The target is a DUF86 domain-containing protein from Thermoprotei.

Target sequence: MIINSLIESLGEYTKRLEELTLDDWRALYAGVYLLQIQAQALIDIVVKGCSELGLKVEGYVEAGKKLMDVGIISKEEFEFYRRVVGFRNIAVHAYASIDLEIVRRIITEREFERVYYLALKIVNELKKRGIDP

Starting antibody Fv, numbered sequentially along each chain: VH: EVQLQESGPSLVKPSQTLSLTCSVTGDSVARHDWSWIRKFPGNKLEYMGYISYDGSATYHPSLKSRISITRDTSKNQHYLQLSSVTTEDTATYYCANYNLYYWGEGTLVTVSA VL: DIVLTQSPATLSVTPGDSVSLSCRASQSVSYYLHWYQQKSHESPRLLIKYAFKSVSGIPSRFSGSGSGTDFTLSINSVETEDFGMYFCQQDESSLRTFGGGTKLEIK

Predicted starting complex, target first:
């Protein structure tokens, strides 16, 4: 239920990022916001997935590592997830430190697409283990 | 809108350095990551490496000792150099963007005595 | 290296037939598998990203499916312009690899 709602929202954020044209400063800041909430949605899926598996976690990175340890995500997927957590932490807690050239690159190179497909993999792996999203 | 065009010699002698240029129009070389790919006779594709927006490059391990990917942002170009070539380096060489949506037309480079 | 094995190597069909091309990975690549078309004397063209995501400007007769290690590119009602080479490519890891290709040719 909650995990299905999160993946649907993440899909919407991903679609809006795909549609974004970076032609002025307003579009760039809309991009920052969309990337932030996309990152948070992935993190929430990972944390909720750990809870449904009975895994105790005390942090966002630890939650991703627990999913890797039980075989839900690969090592390379975990390293990508760590970078997503890192971006989210800067966007939420150190807003003035955001490197807007990195944001521009994430959007123009469509690196944000991988966030959605990682979430989709996690949801499907949870389903295989009998967890009803 | 983004267009890529390879240029350089079509014939290179063994032991020499193969040098190719990718000219980019429709966007800035400085804002993106850029790839080189080659296609051997027999339709085998090999991803050679890429240059990041910050100027650093990442290479296929089998080529690491002989490959260099560089750029000149003032000319809106990026470059491939492959040293100590042999006939096994005969291939069609492509430049592309990092996510491989946009490809150049390709240029055949023959390595022959 | 992640090896991508494409089958069949050659597929001979009549225009109007529907076909499926296979790509198998030596280890899981999740959804990070992409399909390209290359016609004679042309550069590769992206058809499908992330196993099944449509690419703008690509005819709807092209579709993809699969995840993990087994992937399929389907062409519903092949047209004469579809003949050529088809490649899969993975980027689950930074060491990207391509499959050996399937040649789609007229019967």

Every structure and outcome described here is a computational prediction, with nothing measured in the lab.

What does VL S94H do? Predicted binding is essentially unchanged. VL Ser94, in CDR-L3, only grazes target Glu76, and histidine finds no steady partner. Elsewhere, VH Arg31 stops packing against target Arg104. Position 94 appears to lie at the fringe of the interface, and the parent sequence stays as it is.

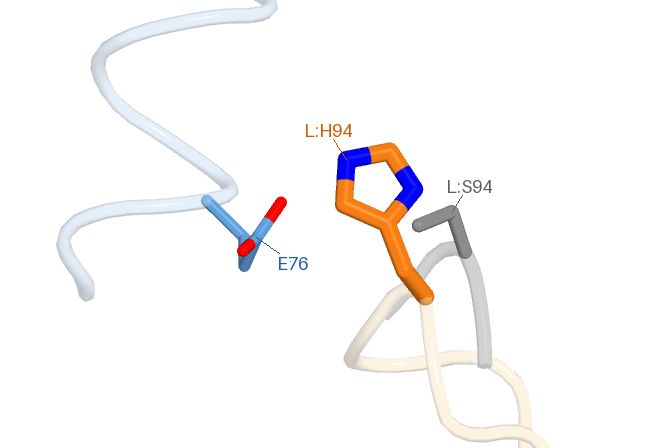
VL S94H near target Glu76, with the old side chain in gray, the new one in orange and the target's residues in blue. The close-ups each come from a single predicted structure, whose polar contacts are dashed; the discussion ignores those that don't recur across predictions.

How does VL Y31E fare? Predicted affinity is far lower. In CDR-L1, VL Tyr31 lies against target Tyr117, Leu120 and Lys121 and hydrogen bonds to Asn124. With glutamate there, the complex can no longer be modelled with confidence. Although an acid could in principle pair with the lysine, it is probably a poor replacement for a ring on this largely nonpolar patch. The tyrosine stays.

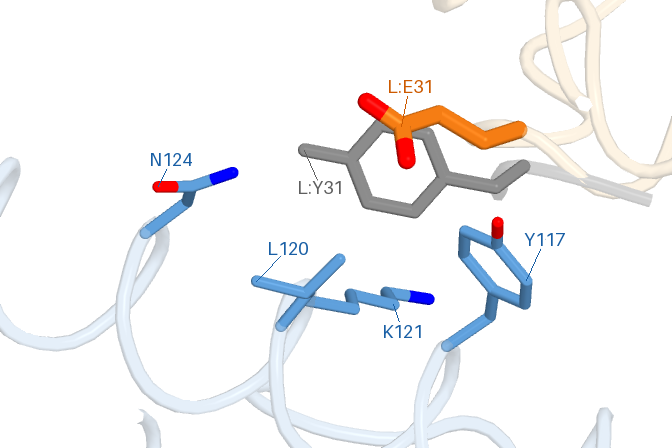
VL Y31E with target Tyr117, Leu120, Lys121 and Asn124.

What happens with VH Y98K? Predicted binding is improved. VH Tyr98, in CDR-H3, hardly reaches target Glu109, whereas lysine forms a salt bridge with target Glu111. Nearby, VH Tyr101 gains a hydrogen bond to target Glu113, and the backbone of VH Arg31 gains one to target Thr108, which VH His32 no longer packs against. A long, positive side chain seems to suit this acidic stretch, and the candidate becomes the parent sequence.

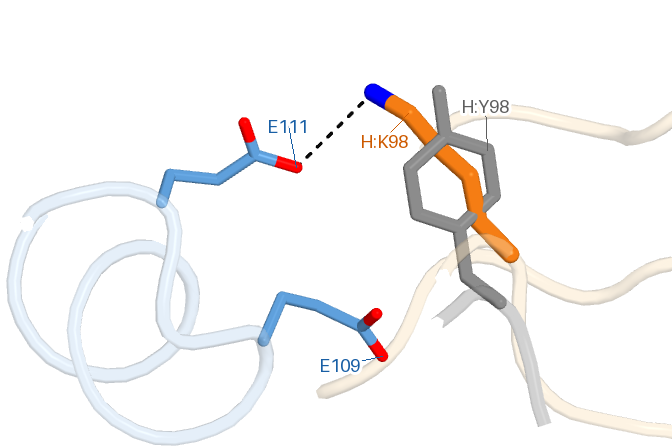
VH Y98K beside target Glu109 and Glu111.

What about VL D91E+S93I, both in CDR-L3? This candidate has lower predicted affinity. VL Asp91 holds target Arg114 through a salt bridge and a backbone hydrogen bond, and glutamate keeps only the latter. VL Ile93 packs against target Glu76, as the serine did. Packing also disappears between VL Tyr31 and target Tyr117, and between VL Tyr50 and target Arg114. Glutamate's extra length may misplace its charge, but the two substitutions cannot be judged separately. Neither is kept.

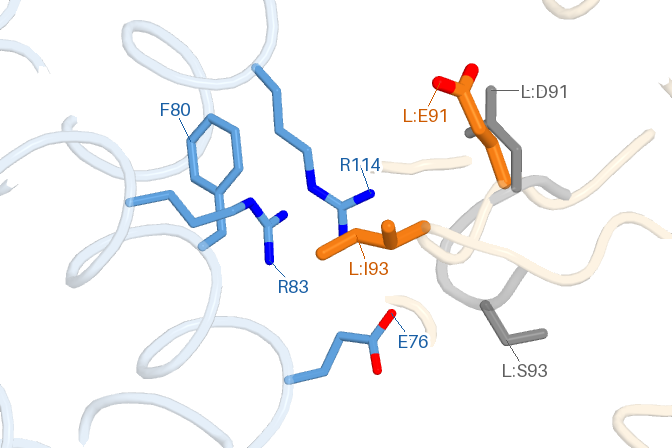
VL D91E+S93I with target Glu76, Phe80, Arg83 and Arg114, the old binder overlaid on the new pose.

Where does VH D27S + VL D91Y lead? Predicted binding is sharply reduced, and no reliable pose emerges. VH Asp27, in CDR-H1, has no lasting contact with the target, while a bulky, neutral tyrosine at VL 91 cannot form the salt bridge to target Arg114. That makes D91Y the likelier cause, though the pairing leaves it unproven. The parent sequence is retained.

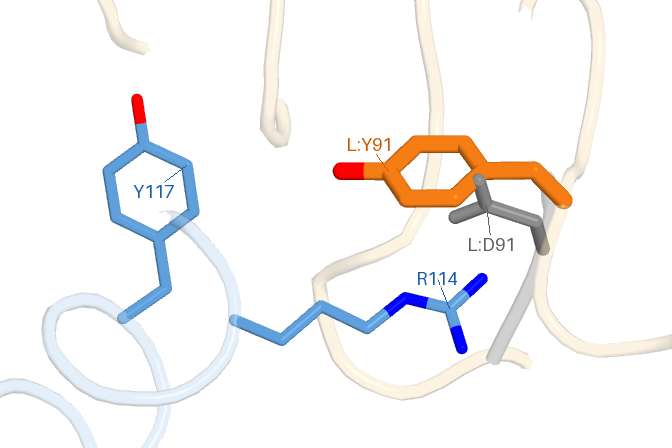
VL D91Y with target Arg114 and Tyr117.

How does the model respond to VH D33T + VL S30R? Predicted affinity falls a long way, and the binder's placement becomes uncertain. In the starting design, VH Asp33 in CDR-H1 hydrogen bonds to target Glu109 through its backbone and sits near the like charge of Glu111. VL Ser30 in CDR-L1 hydrogen bonds to target Glu77 and rests against Lys121. Either substitution could be responsible, and both are dropped.

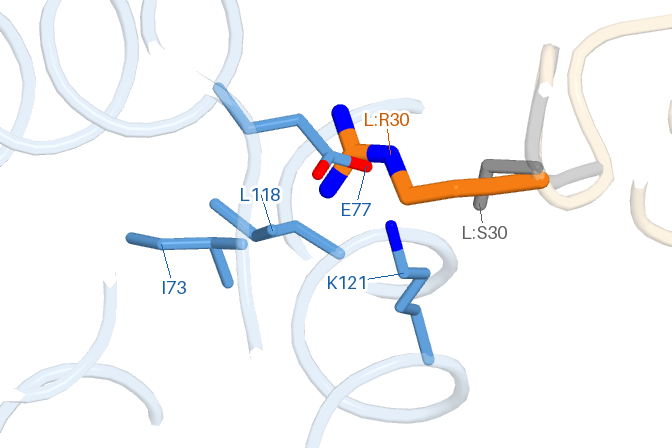
VL S30R with target Ile73, Glu77, Leu118 and Lys121, the variant overlaid on the earlier design's pose.

What comes of VL F52G? Predicted binding improves. VL Phe52, in CDR-L2, packs against target Tyr117 and Leu120, and glycine gives this up with nothing in its place. The contacts do not explain the gain. Removing the ring might relieve crowding or let the loop settle differently, but that is conjecture. Gly52 joins VH Lys98 in the parent sequence.

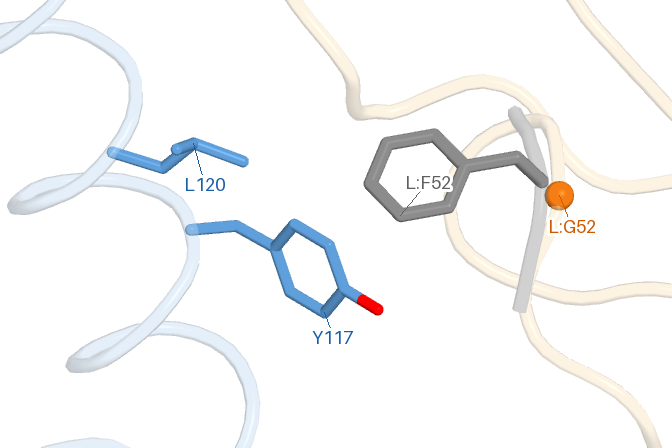
VL F52G next to target Tyr117 and Leu120.

What does VL S30R do by itself? Predicted affinity is much lower, with no trustworthy pose. In this parent sequence, VL Ser30 only brushes target Glu77 and Lys121, so lost contacts are an unlikely explanation. Arginine may be too large for the space, or be repelled by the lysine. It could also account for the earlier result with VH D33T, whose own effect remains unknown. Serine is kept.

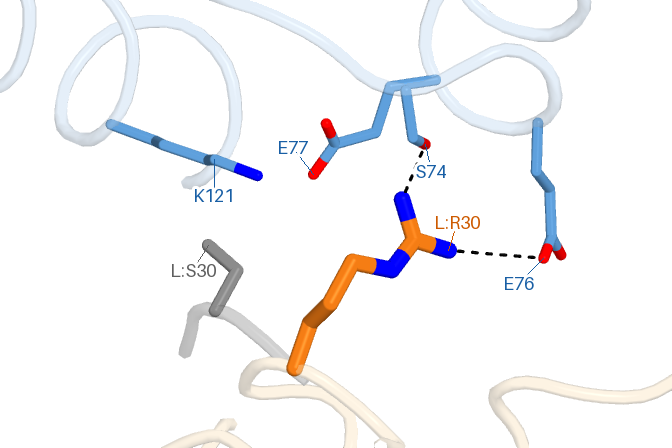
VL S30R among target Ser74, Glu76, Glu77 and Lys121.

How does VL E92L+S93Q compare? Predicted affinity is higher. VL Glu92 hydrogen bonds to target Ser74 and, through its backbone, to Arg114, but it also puts a negative charge near target Glu77. Leucine gives up those bonds and packs against target Glu76 and Glu77. VL Gln93 both packs against and hydrogen bonds to Glu76, which serine scarcely reached, while VL Tyr32 loses its hydrogen bond to Glu77. Less repulsion and a longer polar reach may both help, though neither substitution is tested alone. Both enter the parent sequence.

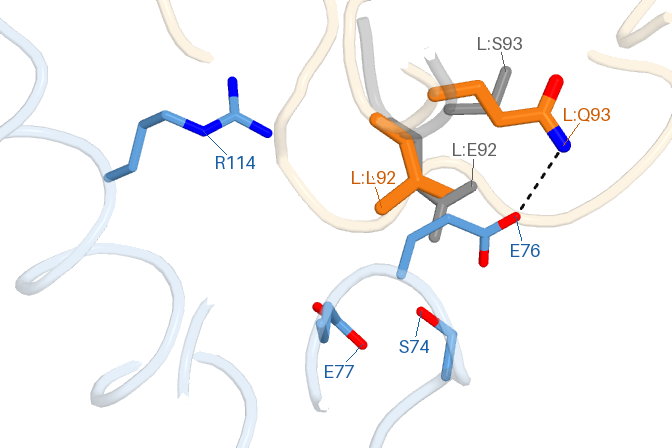
VL E92L+S93Q with target Ser74, Glu76, Glu77 and Arg114.

What is the effect of VH N99Y? It leaves predicted binding about the same. In CDR-H3, VH Asn99 hydrogen bonds to target Glu111 and the backbone of Glu109. Tyrosine keeps a bond to Glu111 and packs against Glu109, Glu111 and Arg114, but the backbone bond goes, as does the salt bridge from VH Lys98. The gains and losses seem to cancel, and asparagine stays.

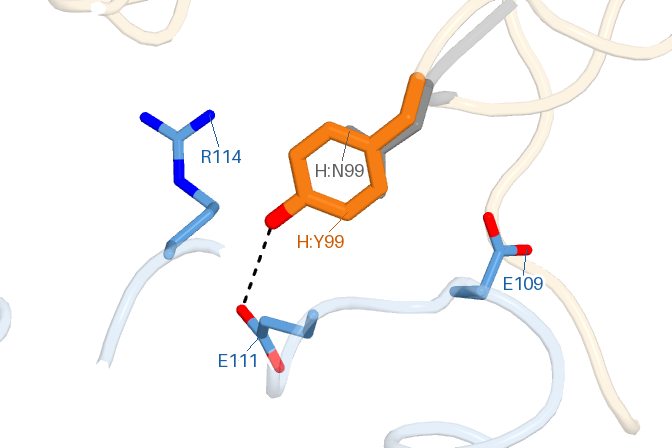
VH N99Y with target Glu109, Glu111 and Arg114.

What follows from VL Y31F+Y32F? Predicted affinity barely moves. Removing these CDR-L1 hydroxyls costs the hydrogen bonds to target Asn124 and the backbone of Leu118, and VH Asp33 loses a salt bridge to target Arg105. Yet VL Phe31 still covers target Tyr117, Leu120 and Lys121, and VL Phe32 keeps the packing against Glu77 and Arg114 while adding Tyr117. Together with Y31E, this suggests that the rings matter more than their hydroxyls. The parent sequence keeps its tyrosines.

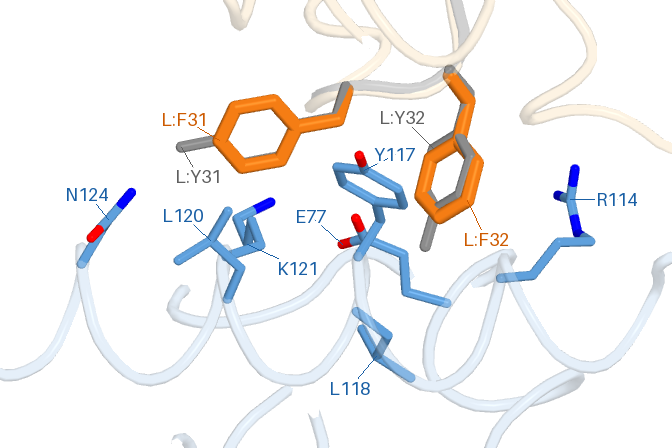
VL Y31F+Y32F with target Glu77, Arg114, Tyr117, Leu118, Leu120, Lys121 and Asn124.

And VH Y53D? Predicted binding is reduced. VH Tyr53, in CDR-H2, packs against target Ile102 and Arg105. Aspartate trades that for a salt bridge to Arg105, but VH Asp33 loses its own bridge to the same arginine, and VH Arg31 comes away from target Arg104. New contacts from VH His32 to target Arg105 and from VL Tyr32 to target Glu77 apparently fail to compensate. The candidate seems to relocate a salt bridge at the cost of aromatic packing, and it is set aside.

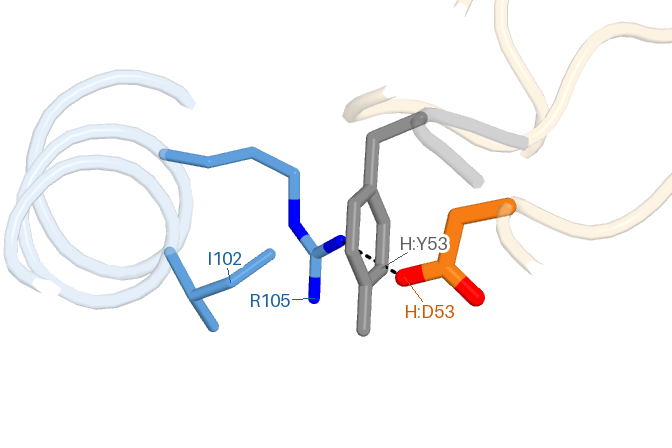
VH Y53D beside target Ile102 and Arg105.

What does VH R31S bring? There is no clear change in predicted binding. VH Arg31, in CDR-H1, forms a salt bridge with target Glu101 but also lies against the positive Arg104. Serine removes both attraction and repulsion, still touches Arg104, and makes a backbone hydrogen bond to target Thr108. VH Asn99 and Tyr101 also add contacts with target Glu109. The trade appears even, so arginine remains.

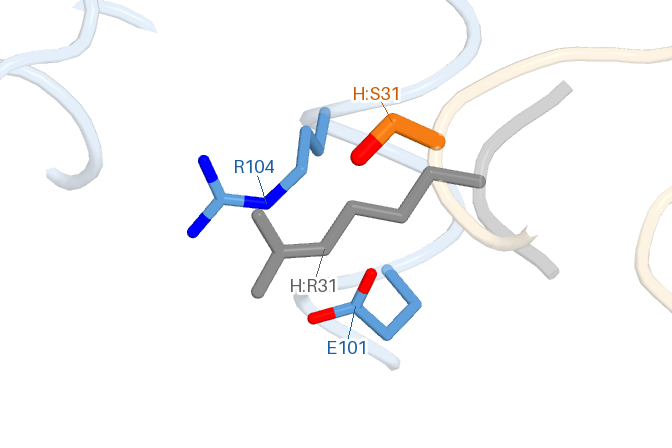
VH R31S with target Glu101 and Arg104.

How does VL Y50A turn out? Predicted affinity is far lower, and the model cannot place the binder confidently. VL Tyr50, in CDR-L2, spans target Glu113, Arg114 and Tyr117, a surface that alanine's methyl group cannot cover. Unlike the ring at VL 52, this one appears to be a main support of the interface, and it is retained.

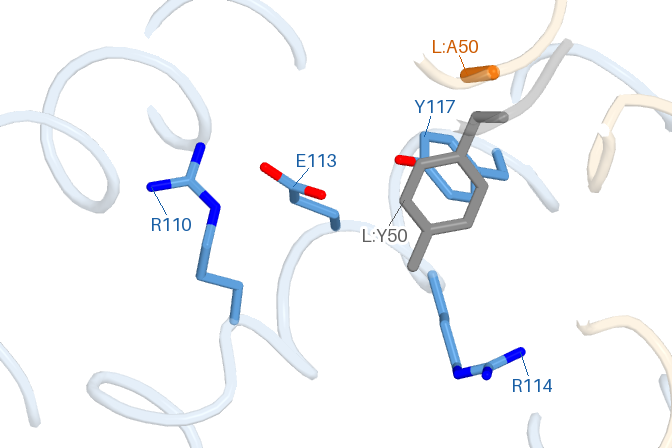
VL Y50A with target Arg110, Glu113, Arg114 and Tyr117.

The best design overall carries VH Y98K and VL F52G+E92L+S93Q. Its predicted binding is greatly improved over the start, and its interface is modelled with confidence.

Final design: VH: EVQLQESGPSLVKPSQTLSLTCSVTGDSVARHDWSWIRKFPGNKLEYMGYISYDGSATYHPSLKSRISITRDTSKNQHYLQLSSVTTEDTATYYCANKNLYYWGEGTLVTVSA VL: DIVLTQSPATLSVTPGDSVSLSCRASQSVSYYLHWYQQKSHESPRLLIKYAGKSVSGIPSRFSGSGSGTDFTLSINSVETEDFGMYFCQQDLQSLRTFGGGTKLEIK

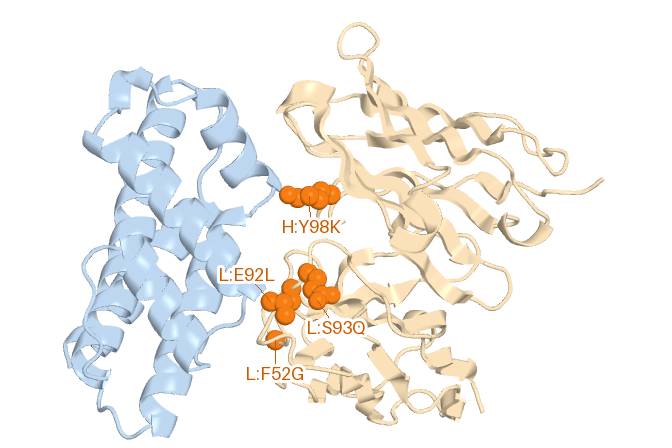
The whole final complex, with the target in pale blue, the binder in pale orange and the side chains that differ from the start as orange spheres.

For this target, the predictions favor aromatic rings against the helix running from Glu113 to Asn124. VL Tyr50 and the ring at VL 31 have the strongest evidence, and phenylalanine is tolerated at VL 31 and 32 together. Glycine does better than phenylalanine at VL 52. On the heavy chain, VH Tyr53 is preferred to an acid over target Ile102 and Arg105.

The modelled interface also favors well-placed charges: lysine at VH 98 for target Glu111 and, on evidence from paired substitutions only, aspartate at VL 91 for target Arg114. Facing target Glu76 and Glu77, the uncharged pair VL Leu92 and Gln93 does best. VH 31, VH 99 and VL 94 each accept the alternative tried. The predictions argue against arginine in place of the small VL Ser30, against removing the rings at VL 31, VL 50 or VH 53, and, more tentatively, against enlarging VL Asp91.